# Reading a nanobody interface on nucleoredoxin

The starting design is a 120-residue nanobody (VHH) modelled against nucleoredoxin from Portuninae, possibly a single domain of that protein. All structures and outcomes here are computational predictions, not experimental measurements.

Target sequence: MALFTSYRCRLKHLNILLFTDGDATELQFGRDVLLPVAEEYLLEHSYQGGLTLHFFVAGEDEVADSVRDYACLEDVVPLVAILDLAEGSKFLLEDGVEVSTATVHNFVTRYTHDKLKPLPIRPGAAEATGAS

Starting nanobody: EVQLVESGGGLVQPGGSLRLSCTTSTSDAVFYSEGWYRQAPGKQRELVASIGSFGKTDYADSMKGRFTISRDNARNTVFLEMNNLTTEDTAVYYCNALEGFRGTPTKDYWGQGTQVTVSS

Here is the predicted structure of the unmutated complex.
């Protein structure tokens, strides 16, 4: 099943990542959280028109650090982020929200319904070009 | 505060069609399930159709093929297209929305209902 890929894989055009500390229990918790959301998403998602959201559970390694650095993500766990590489945008599950299947499902739903405010993946790029 | 507002009910002849709309009062709310129920005089409220967060639809067996549920996220509106109506479809139709996750729903919202009457 392609719902959960190794964090070592290159990111796709549209991604959601749950960052953990890499401990076996925390990785399993991350899979237990994301898998039901991924399954519902894929079952419901139309193949016509648009990008498929790819789901990742990340530990603490060089690949996860590279992703955090590229997307200017805080070095905290747990962290849940949607990275839209095609548009250059990111979306973060708010601090203080408990990470669970229900809250991640709500987060993905808000994303797909255009209810989340996008942030630039690399914030400095927009300022360098001017705000015209 | 979430409010659901139905519209589109009315009187229609057998064989006719109607389109019901349900608009959420706030653009902030999202739900894991939205749908339509109906209640005819002297009967229990029954599911007509539902739509999930990512677009999966479910229909009561008797409505499948005649009714279509859809959602317009930009307008926060869920539609029920009803075709080939019969007098047995006469009922008050209620919009419903469920907050939470389907294993652990946290809130259940209902509209006030819109009357559909199928009569010659």
């Amino acid at each position: 099943m392609a719902l959960f890929t190794s964090y070592r894989c290159r990111l796709k055009h549209l991604n959601i990542l749950l960052f953990t500390d890499g401990d076996a229990t925390e990785l399993q918790f991350g899979r237990d959280v994301l898998l039901p959301v991924a399954e519902e998403y894929l079952l419901e998602h139309s193949y016509q028109g648009g990008l498929t959201l790819h789901f990742f559970v990340a530990g603490e390694d060089e690949v996860a650090d590279s992703v955090r650095d590229y997307a200017c993500l805080e070095d905290v766990v747990p962290l849940v982020a949607i990275l839209d590489l095609a548009e250059g945008s990111k979306f973060l599950l708010e601090d203080g929200v408990e990470v669970s299947t229900a809250t991640v499902h709500n987060f993905v739903t808000r994303y797909t319904h255009d209810k989340l405010k996008p942030l630039p993946i690399r914030p400095g790029a927009a300022e360098a070009t001017g705000a015209s | 505060e979430v409010q659901l507002v139905e519209s589109g009910g009315g009187l229609v002849q057998p064989g006719g069609s109607l389109r019901l709309s349900c608009t959420t009062s706030t653009s902030d709310a999202v739900f894991y399930s939205e749908g339509w129920y109906r209640q005819a005089p002297g009967k229990q409220r029954e599911l007509v159709a539902s739509i999930g967060s990512f677009g999966k639809t479910d229909y009561a067996d008797s409505m499948k093929g005649r009714f279509t549920i859809s959602r317009d996220n930009a307008r926060n509106t869920v539609f029920l297209e009803m075709n080939n109506l019969t007098t047995e479809d006469t009922a008050v139709y209620y919009c419903n929305a469920l907050e939470g996750f389907r294993g652990t729903p946290t809130k259940d919202y209902w509209g006030q209902g819109t009357q559909v009457t199928v009569s010659s």

Residues are numbered sequentially along each chain, without an antibody numbering scheme.

The nanobody sits across two helical stretches of the target. Its CDR2 residue Phe54 lies between them, touching the target's Glu40, Tyr41 and Glu44 on one side and His105, Val108, Thr109 and Thr112 on the other. CDR1 reaches the target's Thr109, Arg110 and Lys115, while CDR3 lies near its Thr101, Ala102 and His105.

Each round mutates the reference, meaning the best design so far, and is compared with it. Mutated positions always belong to the nanobody.

## Round 1

Glu99 in CDR3 has no stable contact with the target. What happens when E99D shortens it but keeps its charge?

Result: The design is more likely to bind, by the model, and becomes the reference. Asp99 makes no stable contact either. Elsewhere, the nanobody's Tyr32 now meets target His105, and its Val30 leaves target Lys115. The contacts at position 99 do not explain the gain, which may be indirect.

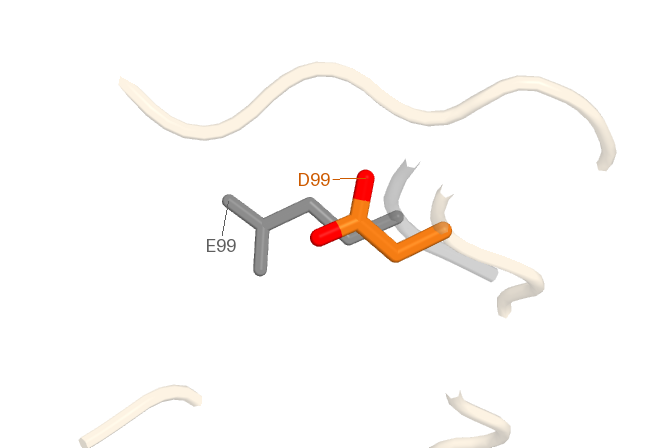
E99D is shown with no target residue near enough to draw; in the close-ups, old side chains are gray, new ones orange and target residues blue. In every panel, a dashed line is a polar contact in that particular model; the text follows the consensus of the predictions, so the two can differ.

## Round 2

Lys56 in CDR2 rests against target Glu44 and hydrogen-bonds to it through the backbone. Arg102 in CDR3 forms a salt bridge with target Glu40. How do K56G and R102Y fare together?

Result: The model rates binding as more likely, so both mutations join E99D in the reference. Gly56 keeps the backbone bond, and Tyr102 settles against target Thr101. The salt bridge is gone, but the nanobody's Tyr32 now hydrogen-bonds to Glu40, and its Ser53 gains a backbone bond to target Thr112. These bonds may compensate, though this round cannot divide the credit between the mutations.

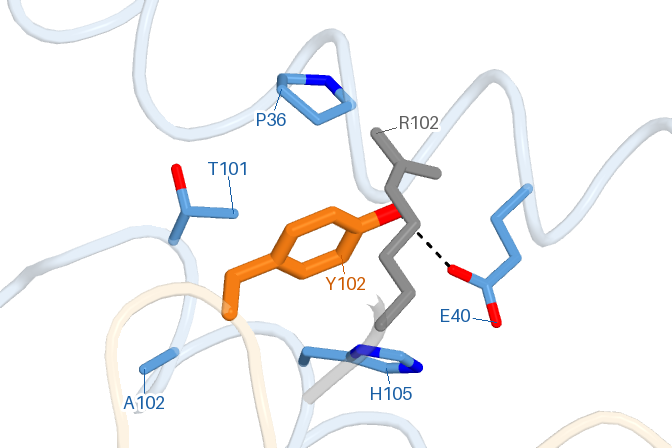
R102Y is shown near target Pro36, Glu40, Thr101, Ala102 and His105, with the old binder laid onto the new pose.

## Round 3

Tyr32 in CDR1 touches target Glu40 and His105 and hydrogen-bonds to Glu40. Gly56 has its backbone bond to target Glu44. What follows from Y32H with G56K?

Result: Binding becomes less likely in the model, and the reference stays. His32 keeps His105 but loses Glu40, perhaps because it is shorter. Lys56 lies against Glu44 again, while the nanobody's Ser53 loses its bond to target Thr112. Either mutation could be responsible.

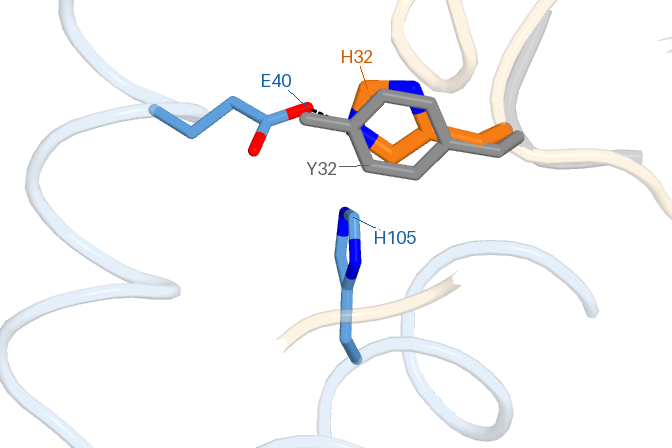
Y32H is shown beside target Glu40 and His105.

## Round 4

Val30 in CDR1 nestles against target Thr109, Arg110 and His113, and Gly56 bonds to target Glu44. What is the effect of V30D with G56K?

Result: This variant is far less likely to bind, by the model, and is dropped. It cannot be placed reliably on the target, so there are no new contacts to interpret.

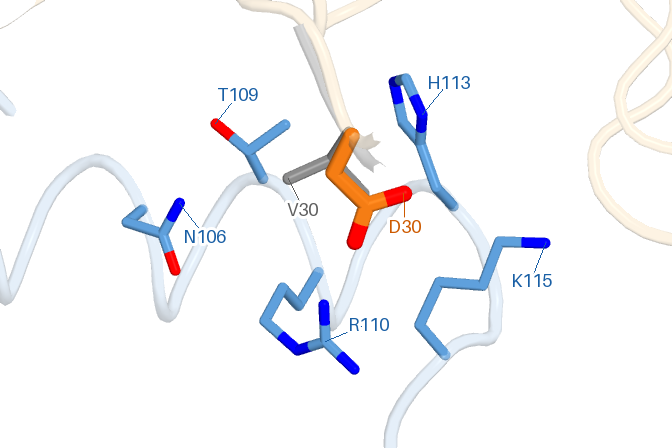
V30D is shown near target Asn106, Thr109, Arg110, His113 and Lys115, with the variant laid onto the earlier design's pose.

## Round 5

What does V30D do alone, replacing the valine that touches target Thr109, Arg110 and His113?

Result: Again the model finds binding far less likely and offers no dependable pose. The reference is unchanged. Aspartate might seem a good partner for Arg110, but valine probably supplies a snug nonpolar contact, and a charged group there would have to shed water. V30D is enough to account for round 4.

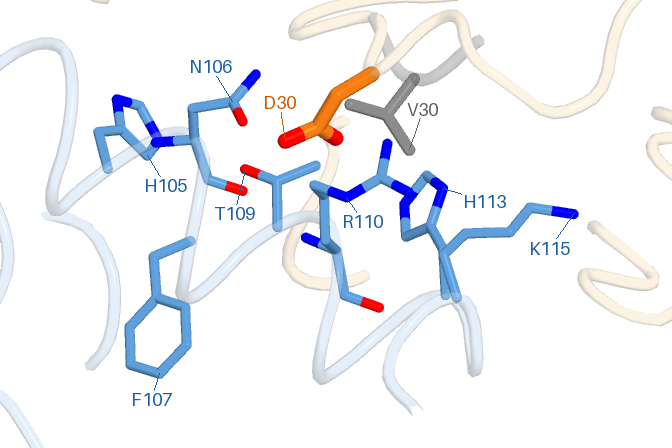
V30D, laid onto the earlier design's pose, is shown among target residues including Thr109, Arg110 and His113.

## Round 6

Val30 contacts target Thr109, Arg110 and His113, while Tyr32 contacts target Glu40 and His105. How does V30D combined with Y32H compare?

Result: The pair is far less likely to bind, by the model, and is set aside with its placement unresolved. Since V30D does this alone, the round shows only that His32 does not rescue it.

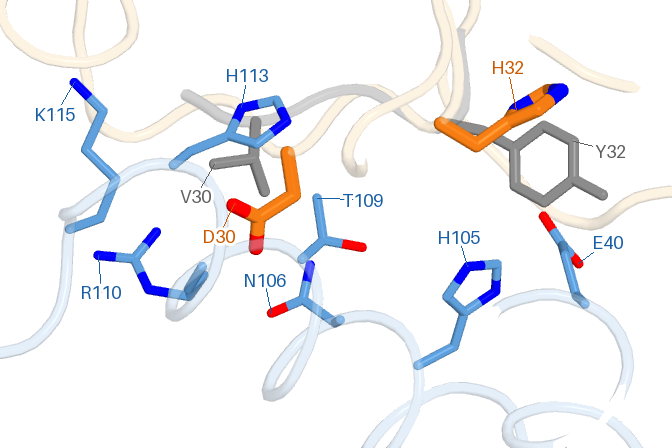
V30D and Y32H, laid onto the earlier design's pose, are shown with target residues including Glu40, His105, Thr109 and Arg110.

## Round 7

Gly56 meets target Glu44 through a backbone hydrogen bond. What does G56K do by itself?

Result: The model judges binding less likely, so glycine stays. Lys56 keeps the bond and adds contact with Glu44, but the nanobody's Tyr32 loses target Glu40 and its Ser53 loses the bond to target Thr112. Glycine's flexible backbone may let CDR2 seat better, outweighing a positive charge beside a glutamate. This supports K56G as a contributor in round 2.

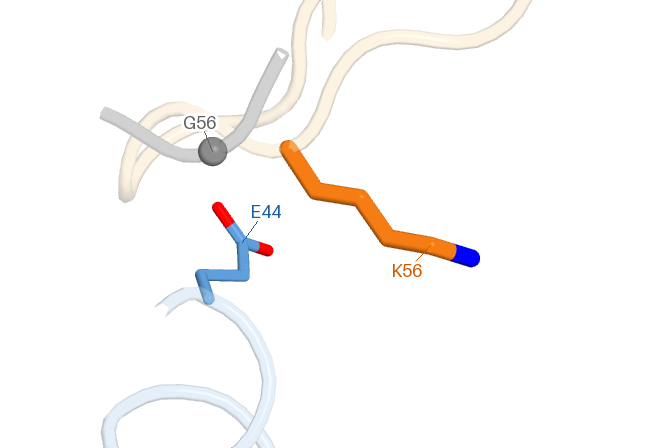
G56K is shown beside target Glu44.

## Round 8

Phe54 touches target Val37, Glu40, Tyr41, Glu44, His105 and Val108. Both it and Gly55 make backbone bonds to Glu44. What comes of F54W with G55Q?

Result: By the model, the variant is far less likely to bind, and it is discarded. No trustworthy pose emerges. Both replacements add bulk where the loop lies close to the target, so crowding is plausible, but neither can be singled out.

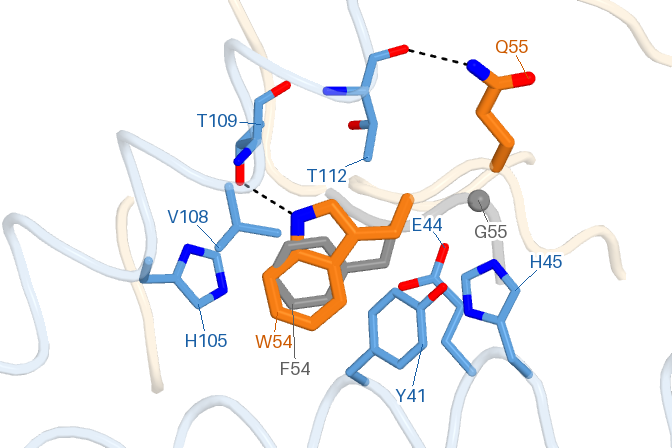
F54W and G55Q are shown with target residues including Tyr41, Glu44, His105 and Val108.

## Round 9

Gly52 in CDR2 only grazes target Glu44. Phe101 in CDR3 lies against target His105, Asn106 and Thr109. How does the design respond to G52N and F101H?

Result: Its modelled likelihood of binding falls sharply, and the reference stands. Asn52 touches and hydrogen-bonds to Glu44, but His101 has no lasting contact. The nanobody's Tyr32 also loses target Glu40, and its Phe54 loses the backbone bond to Glu44. The new bond seems a poor trade, although the cause could lie with either mutation.

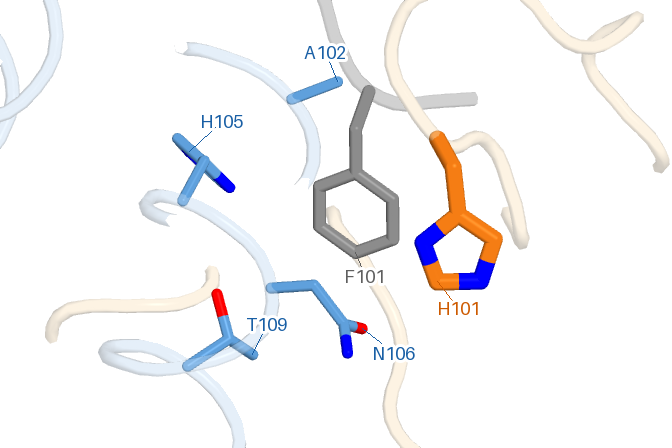
F101H is shown near target Ala102, His105, Asn106 and Thr109.

## Round 10

Phe54 sits between the helices, contacting target Val37, Glu40, Tyr41, Glu44, His105 and Val108. What happens with F54L?

Result: Leucine makes binding far less likely in the model and is not kept. It retains those neighbours except Val37. CDR2 gains bonds toward target Glu44, His45 and Gln48, while the nanobody's Asp28 and Ser53 lose backbone bonds to target Arg110 and His113, respectively. A smaller, nonaromatic side chain probably fills the site less well and lets the nanobody shift.

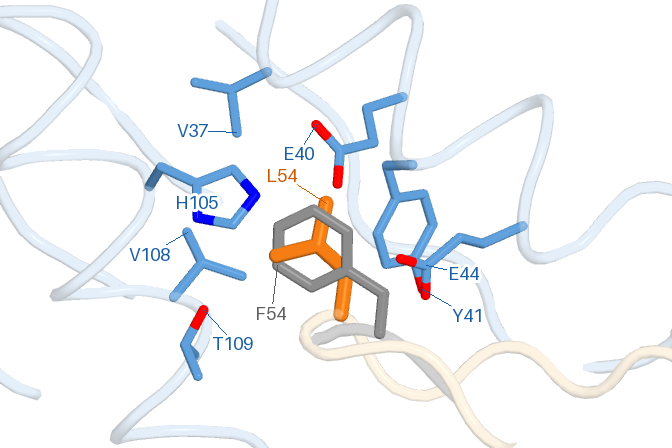
F54L is shown among target Val37, Glu40, Tyr41, Glu44, His105, Val108 and Thr109.

## Round 11

Gly56 bonds to target Glu44, and Tyr102 rests on target Thr101. What do G56P and Y102D do together?

Result: The variant is less likely to bind, by the model, leaving the reference in place. Pro56 touches Glu44 without the backbone bond, and the nanobody's Phe54 and Gly55 lose theirs too. Asp102 merely brushes target Ala102. Proline is rigid and has no backbone NH, which could explain the lost bonds, but its share of the outcome is not isolated.

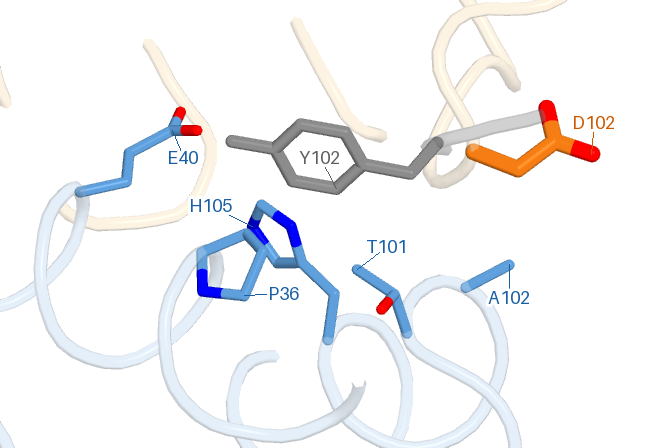
Y102D is shown near target Pro36, Glu40, Thr101, Ala102 and His105.

## Round 12

Asp28 in CDR1 makes a backbone hydrogen bond to target Arg110. What is the outcome of D28P?

Result: Binding is far less likely according to the model, which cannot settle on a pose, and Asp28 stays. Proline may force the loop out of the shape that brings it against the target.

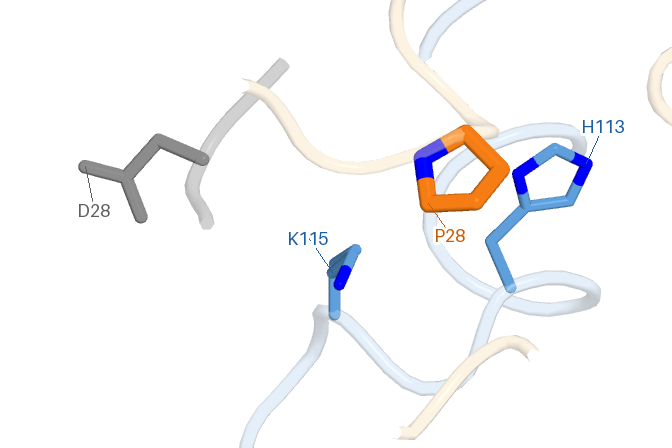
D28P is shown near target His113 and Lys115, with the variant laid onto the earlier design's pose.

## Round 13

Ser53 touches target Thr109 and makes backbone bonds to target Thr112 and His113. Gly55 makes one to target Glu44. How do S53L and G55D fare?

Result: The model makes this variant far less likely to bind and leaves its position uncertain, so neither mutation is kept. Leucine may crowd the helix, and aspartate may repel Glu44. The two possibilities cannot be separated here.

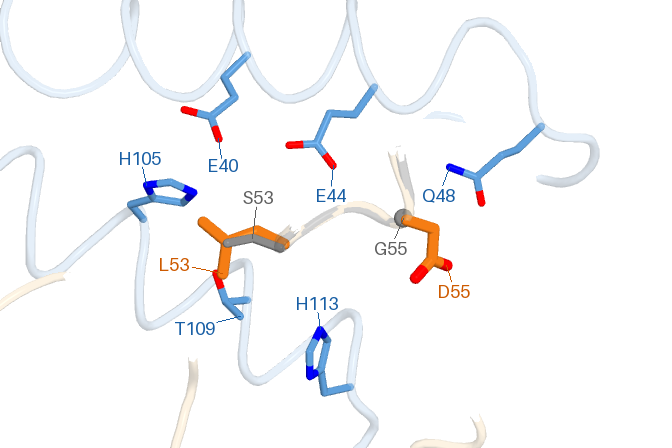
S53L and G55D, laid onto the earlier design's pose, are shown with target residues including Glu44, Thr109 and His113.

## Round 14

Phe54 lies between the target's helices, and Phe101 touches target His105, Asn106 and Thr109. What results from F54W with F101L?

Result: The pair is far less likely to bind, by the model, and is dropped without a credible pose. Both variants containing Trp54 fare this way, suggesting that it may be too large, but each carries a second mutation.

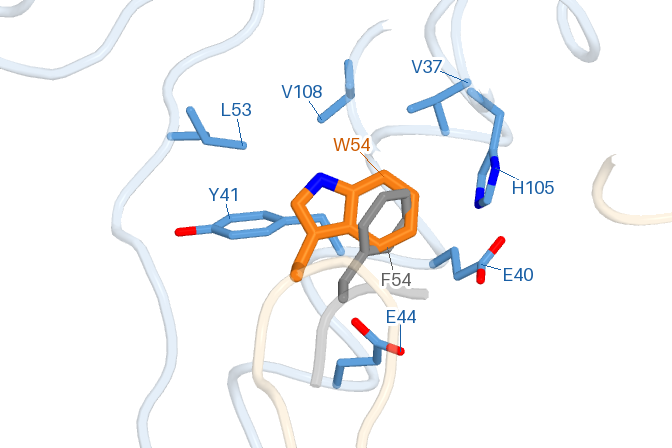
F54W is shown among target residues including Val37, Glu40, Tyr41, Glu44, His105 and Val108.

## Round 15

Phe31 in CDR1 makes only glancing contact with target Thr109. What does F31I change?

Result: The model puts binding as less likely, and Phe31 stays. Ile31 just skims target Thr109 and His113. The nanobody's Ser27 and Asp28 lose their backbone bonds to target Lys115 and Arg110, respectively, and its Val30 leaves His113. Phenylalanine may therefore help by supporting the shape of CDR1.

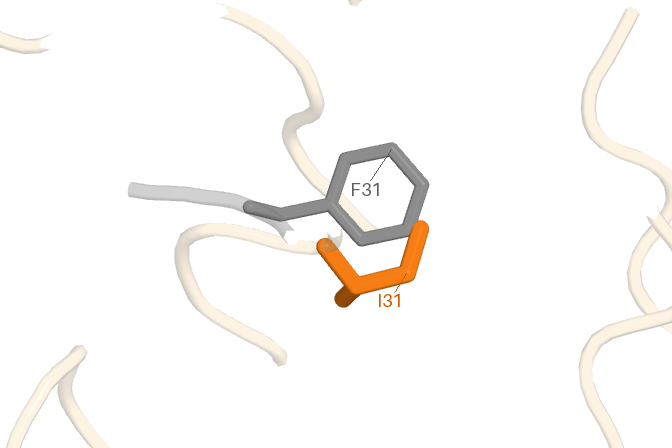
F31I is shown with no target residue near enough to draw.

## The final design

The best design overall comes from round 2 and carries K56G, E99D and R102Y. It is more likely to bind than the start, by the model, and its predicted interface is moderately confident.

Final nanobody: EVQLVESGGGLVQPGGSLRLSCTTSTSDAVFYSEGWYRQAPGKQRELVASIGSFGGTDYADSMKGRFTISRDNARNTVFLEMNNLTTEDTAVYYCNALDGFYGTPTKDYWGQGTQVTVSS

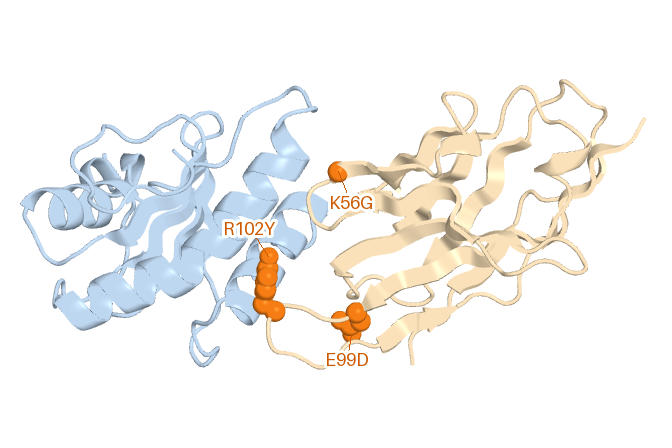
The whole final complex is shown with the target pale blue, the binder pale orange and side chains that differ from the start as orange spheres.

## What this target wants from a binder

The predictions favor phenylalanine at nanobody position 54, between the helix bearing the target's Val37, Glu40, Tyr41 and Glu44 and the one bearing its His105 and Val108. They also favor nonpolar Val30 against target Thr109, Arg110 and His113, and glycine at 56, whose backbone bonds to target Glu44. Asp28, Phe31 and Asp99 are preferred to the alternatives tried, possibly through loop shape.

Other features are supported only by paired mutations. These are small residues at 52, 53 and 55, Tyr32 bonding to target Glu40, and aromatic Phe101 and Tyr102 along the helix from target Thr101 to Thr109. The framework residues Arg71, Asn73 and Asn76 add hydrogen bonds around target His113 to Lys115, but their importance is untested.

The predictions most clearly disfavor aspartate at 30, proline at 28 and leucine at 54, and they caution against added bulk in CDR2. On this surface, close fit and backbone hydrogen bonds appear to matter more than placing opposite charges side by side.